# Side-chain changes in a minibinder against antitoxin ParD

The target was the bacterial antitoxin ParD.

Target sequence: MPTRNVVLTDHQAALVEHLVASGRYQNASEVLREGLRLVEQREAEDASRLEALRAAAKAGIADIEAGRYKTFDTKESLRAHLKAVTAQTLAQA

Starting binder sequence: SSLLERMIVRWLLDNESKFVLEEPMPEEELEEGGPPYRYHVSDRSLRRFVRQFALIFERMLQQ

Co-folded model of the target and the binder:
């Protein structure tokens, strides 16, 4: 495995040294490998959540096209409904 | 939370065209000075969106 050089801030270097000295990690390379694994996991989770958000918006239009909707004759009543659904949904969480 | 609720509502209002289908008022219901359009929305998809937004928001607060 090739050696890679990285430049750390003073804080980052102190954190790595602390984690190794505490016995939590065998060496600095293990701290960095665990950190990279967490970054990769976070990136994958963020991408998945973004896709779920886009899918929710697309599903709404599909519902309307299939006849599954509520109808409002004014922007005021529509916007009041959006607020009510948001508050209701968050209260159930 | 009150902050999360306000953020979601603001986003929905700024992005209504993604969740709301706007249709011209049918000719037989159109009145002079009355509303020119009506609006359709799916409650199921709104709730799904709100839940997903909340999960992303909580993730961002952990940074």
């Amino acid at each position: 495995m090739p050696t890679r050089n990285v430049v750390l801030t003073d804080h980052q270097a102190a954190l790595v040294e602390h984690l190794v000295a505490s016995g939590r990690y065998q060496n600095a390379s293990e701290v960095l490998r665990e950190g990279l694994r967490l970054v990769e996991q976070r990136e994958a989770e963020d991408a998945s959540r973004l896709e779920a958000l886009r899918a929710a918006a697309k599903a709404g239009i599909a519902d309307i096209e299939a006849g599954r909707y509520k109808t409002f004759d004014t922007k005021e009543s529509l916007r009041a409904h959006l607020k009510a659904v948001t508050a209701q949904t968050l209260a159930q969480a | 939370s009150s902050l999360l609720e306000r953020m979601i509502v603001r986003w929905l209002l700024d992005n209504e065209s993604k969740f709301v289908l706007e249709e011209p008022m049918p000719e037989e219901e159109l009145e002079e000075g009355g509303p020119p359009y009506r609006y359709h929305v799916s409650d199921r998809s709104l709730r799904r969106f709100v839940r997903q937004f909340a999960l992303i928001f909580e993730r961002m607060l952990q940074q």

All structures and binding outcomes described here were computed, and none was measured.

## The paired strand and the first helix

Trial 1 changed H to W at position 40, in the binder's second strand. With this change included, the binder was predicted to track the starting design closely. Tryptophan lay against target I64, Y69 and T71, as histidine had, but gave up the hydrogen bond to T71. Binder R38 gained a salt bridge to target D73, and binder Y39 settled against target F72, which may have offset the loss. The starting design remained the baseline, the design on which trials were built until one improved on it.

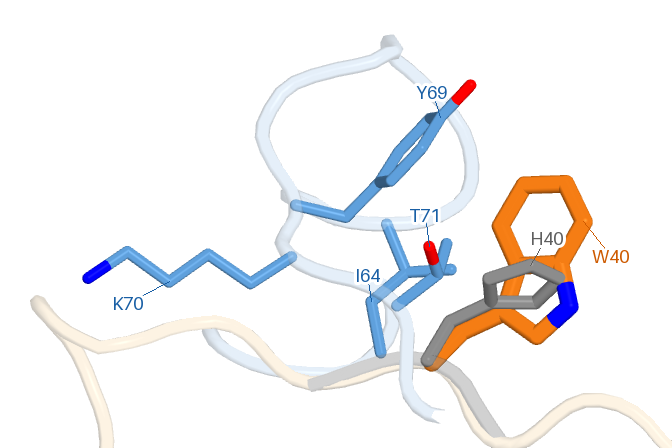
H to W at position 40 beside target I64, Y69 and T71, with the old side chain gray, the new one orange and target residues blue. Only one of the repeated predictions is pictured each time, with dashes for its possible hydrogen bonds; only those that persist from model to model count as bonds in the text.

Trial 2 changed E to T at position 5, in the first helix, and left the binder on par with the baseline in predicted binding. Glutamate had rested on target A87, whereas threonine met the neighboring T86. Elsewhere, binder F49 reached target A56 while binder F19 left target A57. These small exchanges apparently balanced, and E5 was retained.

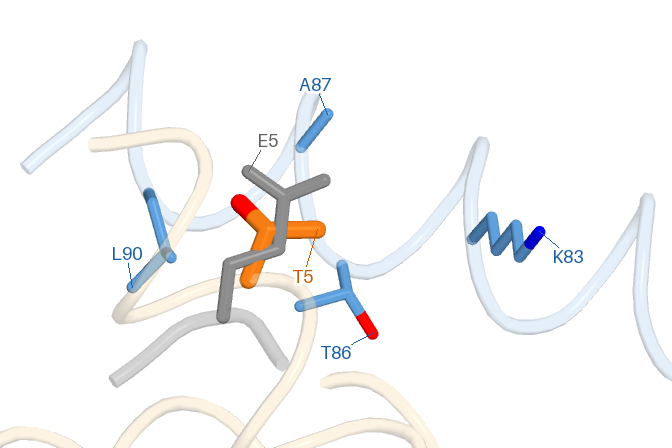
E to T at position 5, with target K83, T86, A87 and L90.

Trial 3 combined L to E at position 13 with E to I at position 16, further along that helix. Applied to the baseline, the pair was computed to be binding-neutral. Binder E13 kept leucine's contact with target R79 and added a salt bridge to it. Position 16 traded a salt bridge with target K75 for nonpolar contact with target L78. In effect, a charge and a hydrophobic group swapped places and each found a partner, which may explain the even result.

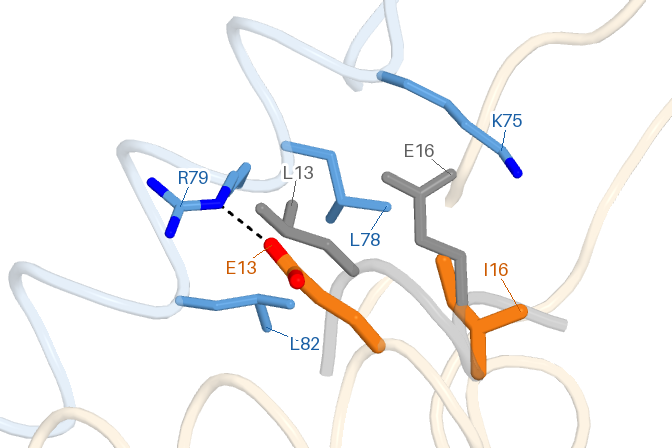
L to E at position 13 and E to I at position 16, with target K75, L78 and R79.

Trial 4 changed H to Y at position 40. With tyrosine in place, the binder was predicted to outbind the baseline. Like tryptophan, it covered target I64, Y69 and T71 without the hydrogen bond, and binder R38 and Y39 again gained contacts with target D73 and F72, respectively. This time binder S45 also formed a hydrogen bond to the backbone of target G60. Since the shared gains had not been enough with tryptophan, the smaller ring may simply have fitted this partly aromatic surface better. Y40 was carried forward.

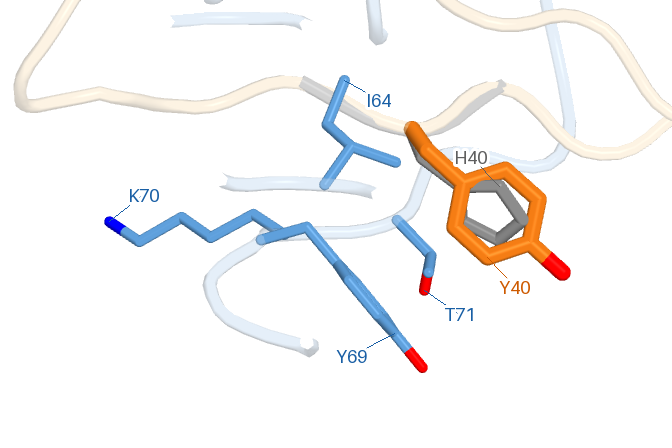
H to Y at position 40, with target I64, Y69, K70 and T71.

## Outer contacts and the helical faces

Trial 5 paired R to N at position 38, in the second strand, with R to W at position 59, late in the second helix. In predicted binding, the variant was far inferior to the baseline. Asparagine still touched target T71 but lost the salt bridge to D73. Tryptophan leaned on target R49, whereas arginine had paired with target D46 despite the nearby positive charges of R42 and R49. Binder Y40 also left target T71, and binder S45 lost its hydrogen bonds to target G60 and D63. Removing charge pairs at distant sites may have loosened the whole interface, but neither change could be blamed alone, and both were discarded.

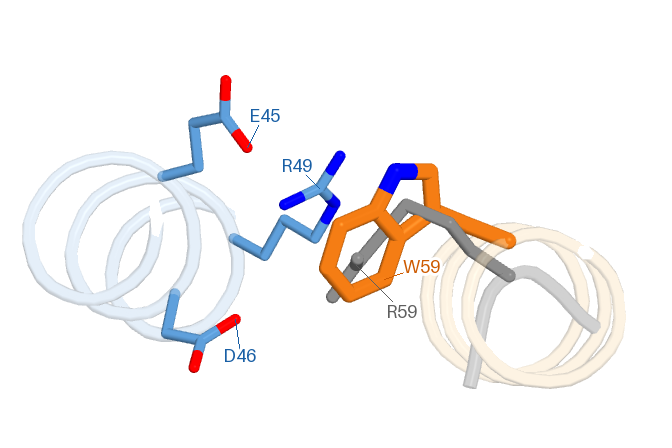
R to W at position 59, with target E45, D46 and R49 and the old binder superimposed on the new pose.

Trial 6 changed A to V at position 54, in the second helix, and was binding-neutral in the model. Valine, like alanine, only grazed target L90, and binder V50 lost its contact with that leucine. The extra nonpolar bulk seemed to bury nothing useful, and A54 stayed.

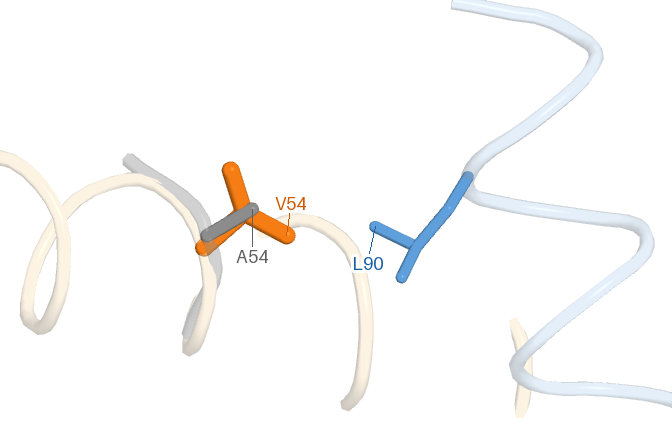
A to V at position 54, with target L90.

Trial 7 changed P to I at position 35, in the loop before the second strand. A binder carrying this change was expected to underperform the baseline. Proline had sat against target D73, which isoleucine scarcely reached. Because its ring restricts the backbone, proline may also have held the loop in a shape suited to that contact. P35 was kept.

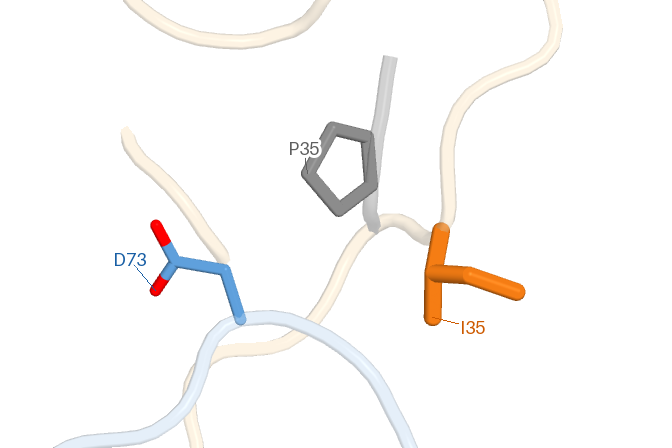
P to I at position 35, with target D73.

Trial 8 changed F to L at position 53, in the second helix, and made the binder superior to the baseline in predicted affinity. Phenylalanine had made only glancing contact with target L53, whereas the new leucine nestled against it. Although smaller, a branched side chain can fit where a rigid, flat ring cannot. That fit presumably outweighed the loss of the hydrogen bond between binder S45 and target D63. Binder L53 joined Y40 in the baseline.

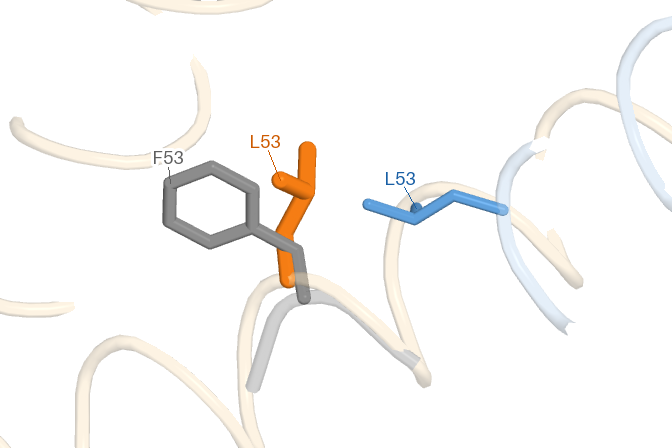
F to L at position 53 of the binder, with the target's own L53.

Trial 9 changed I to Y at position 8, in the first helix. Applied to the new baseline, it was predicted to disfavor binding. Both side chains met target T86 and L90, and binder W11 even gained contact with target L53, so the contacts did not explain the decline. The compact isoleucine, which was retained, perhaps sat more easily between the helices.

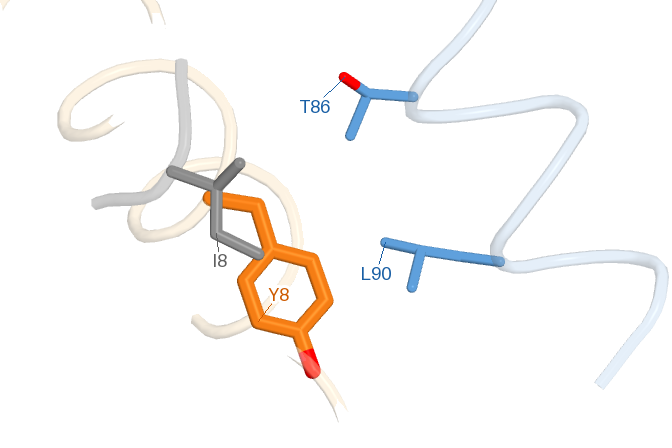
I to Y at position 8, with target T86 and L90.

Trial 10 combined Y to R at position 37, in the second strand, with Q to E at position 52, in the second helix. With both included, the binder was expected to stay close to the baseline. Position 37 merely brushed target F72 and D73 with either residue. Glutamate, nearly the same shape as glutamine, kept the contacts with target A52 and L53. Neither new charge found a partner on the target, and neither was adopted.

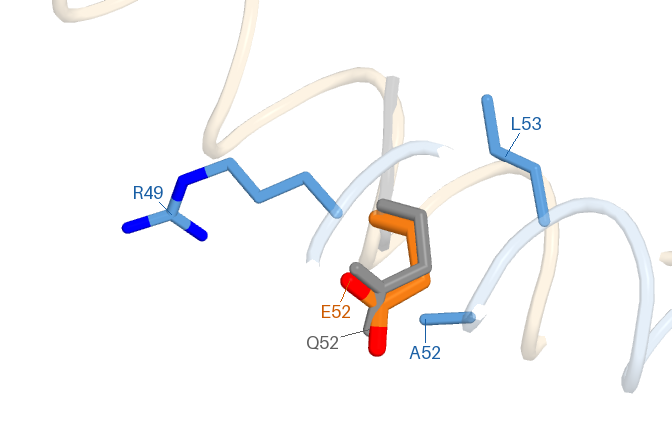
Q to E at position 52, with target R49, A52 and L53.

Trial 11 changed A to E at position 54, leaving computed binding on par with the baseline. The longer side chain reached target L90, and binder R51 gained a hydrogen bond to the backbone of target T89, but binder I56 slipped off target L53. Taken with the valine result, this suggested a tolerant position at the rim of the interface.

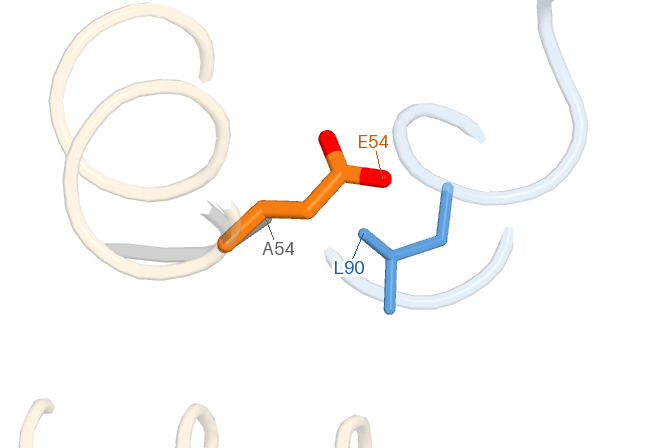
A to E at position 54, with target L90.

## The second helix and the strand leading into it

Trial 12 joined V to I at position 41 with Q to E at position 52. Together they were predicted to be binding-neutral. Isoleucine preserved valine's backbone hydrogen bond to target K70 and its contact with F72, while binder E52 again behaved like glutamine. Valine and isoleucine are both beta-branched and well suited to strands, which probably made the exchange easy. The baseline was unchanged.

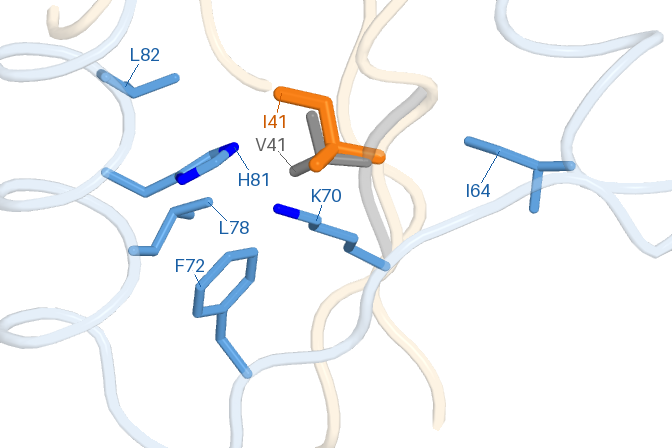
V to I at position 41, with target K70, F72, L78 and their neighbors.

Trial 13 changed R to I at position 48 and R to A at position 51, both in the second helix. With these changes, the binder was predicted to keep pace with the baseline. Isoleucine made firmer contact with target A56 than arginine had, while alanine largely gave up arginine's contact with target T89. Binder R44 also no longer lay close to the like-charged target R68. Gains and losses may have cancelled, and both arginines stayed.

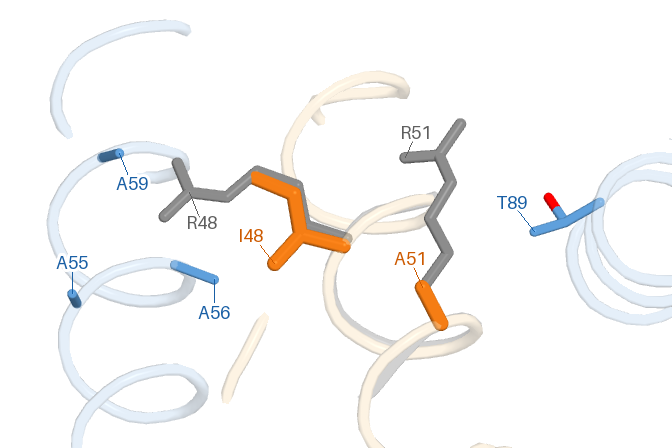
R to I at position 48 and R to A at position 51, with target A56, A59 and T89.

Trial 14 changed S to Y at position 42, in the link between strand and helix, and made the binder inferior to the baseline in modelled binding. Serine had fitted against target G60 and D63 and hydrogen-bonded to the aspartate. Tyrosine touched target G60 and I64 and lost that bond, and contacts shifted further along the second helix. The site appeared to suit a small polar residue, and S42 was kept.

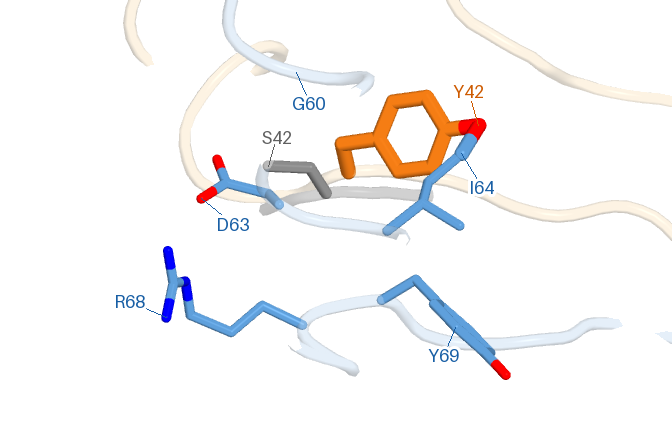
S to Y at position 42, with target G60, D63 and I64.

Trial 15 changed R to M at position 59, with a neutral effect on predicted binding. Methionine lay along target R49, giving up salt bridges to target E45 and D46 but also escaping the positive charge of target R42. R59 was retained, though its charge looked dispensable. The large decline in trial 5 therefore more likely came from losing binder R38, from the bulk of tryptophan, or from their combination.

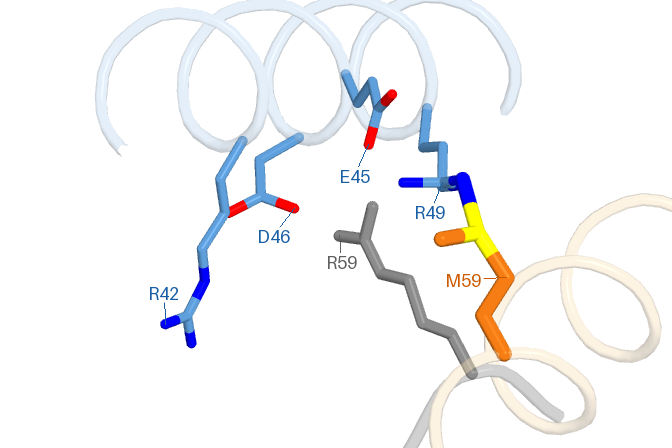
R to M at position 59, with target R42, E45, D46 and R49.

Trial 16 changed Y to M at position 39, in the second strand. With methionine there, the binder was expected to roughly match the baseline. The backbone hydrogen bond to target F72 survived, as did contacts with F72, D73, T74, K75 and L78, while gains and losses elsewhere were mixed. A flexible nonpolar chain could apparently cover the same surface as the ring, but it offered no advantage and was not kept.

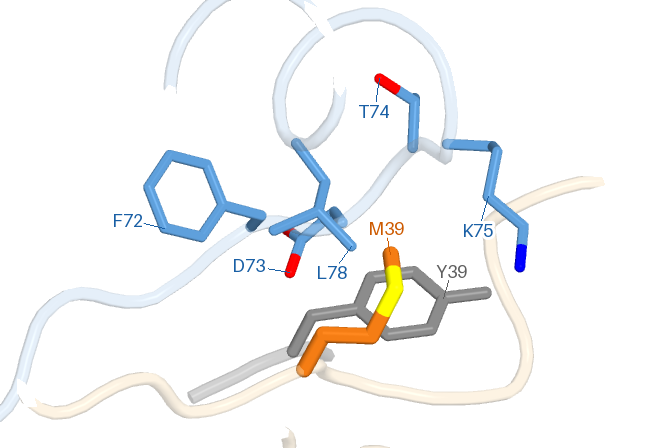
Y to M at position 39, with target F72, D73, T74, K75 and L78.

Trial 17 combined L to R at position 21, in the first strand, with S to G at position 45, early in the second helix. Predicted binding was level with the baseline. Arginine maintained leucine's contact with target I64 and added a salt bridge to target E65. Glycine lost the hydrogen bond that serine made in this baseline to the backbone of target A56. A polar gain may have balanced a polar loss, and the pair was set aside.

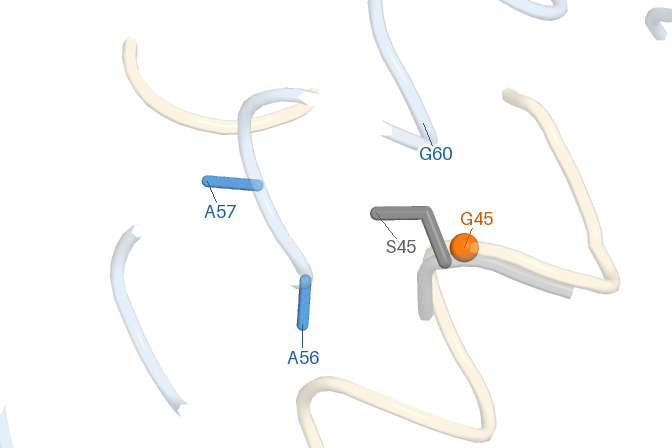
S to G at position 45, with target A56, A57 and G60.

Trial 18 changed D to M at position 43 and F to Y at position 49, both in the second helix. Applied to the baseline, they were computed to disfavor binding. Methionine touched target Y69 and K70 but could not replace aspartate's salt bridge to K70 or its hydrogen bond to H81. Tyrosine kept phenylalanine's contacts with target L53, A56 and A57 while bringing a hydroxyl group to that nonpolar patch. Either change could have been responsible, and both were dropped.

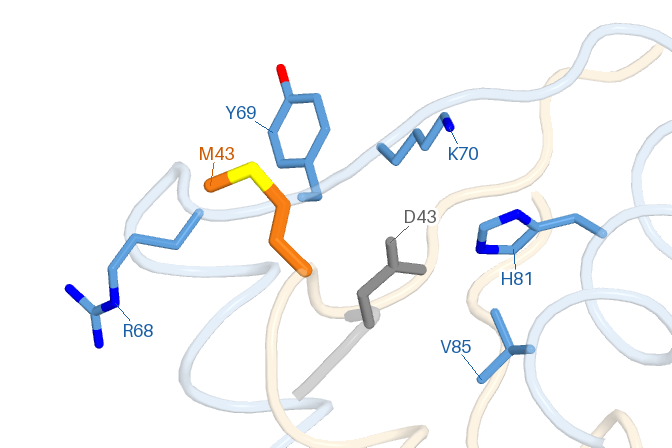
D to M at position 43, with target Y69, K70 and H81.

Trial 19 paired S to G at position 45 with F to I at position 49. With both included, the binder was predicted to outbind the baseline. Glycine again gave up the hydrogen bond to target A56, and isoleucine took over the ring's contacts with target L53, A56 and A57. In the first helix, binder W11 gained contact with target L53, and binder L12 with target L82. The smaller residues may have let the helices settle closer to the target. Trial 17 hinted that glycine was not sufficient, but neither change was tested alone, and they were carried forward together.

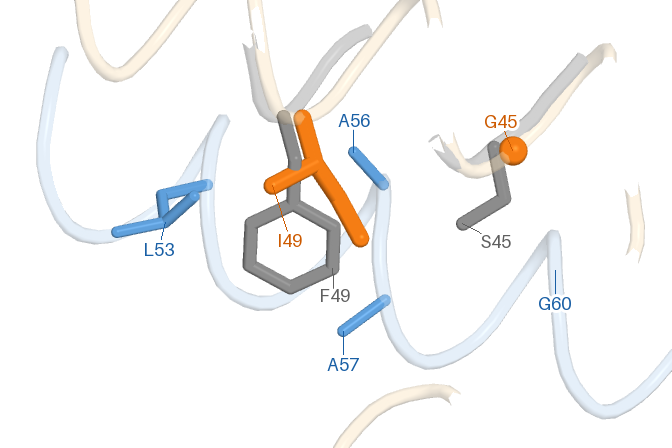
S to G at position 45 and F to I at position 49, with target L53, A56, A57 and G60.

## The interface as a whole

The best design came from trial 19 and carried Y40, G45, I49 and L53. It was predicted to bind far better than the starting design, and its interface was modelled with confidence.

Final binder sequence: SSLLERMIVRWLLDNESKFVLEEPMPEEELEEGGPPYRYYVSDRGLRRIVRQLALIFERMLQQ

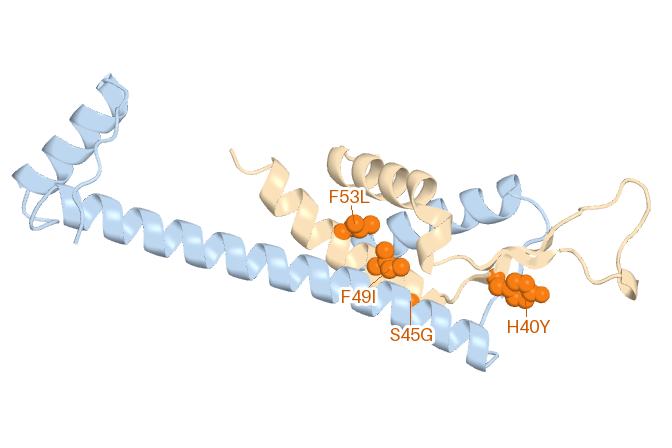
The final complex, with the target pale blue, the binder pale orange and side chains that differ from the start shown as orange spheres.

Against ParD, the predictions favored a binder strand paired through the backbone at positions 39 and 41 with target F72 and K70. Tyrosine or methionine served at 39, and valine or isoleucine at 41. At position 40, over target I64, Y69 and T71, tyrosine was preferred to histidine or tryptophan.

Along the helices, the predictions favored medium-sized aliphatic side chains: isoleucine at binder position 8 against target T86 and L90, leucine at 53 against target L53, and isoleucine at 49, together with glycine at 45, near target A56. They also supported keeping proline at 35 and a small hydrogen-bonding residue at 42. Less certainly, since the evidence came from paired changes, they supported binder R38 opposite target D73 and binder D43 opposite target K70 and H81.

Binder positions 5, 13, 16, 21, 37, 48, 51, 52 and 54 tolerated the changes tried without predicted benefit, even when a salt bridge was added. The changes to avoid, by these predictions, were a bulky tyrosine at 8 or 42, isoleucine in place of the loop proline, and the pairs that removed the charge at 38 or 43.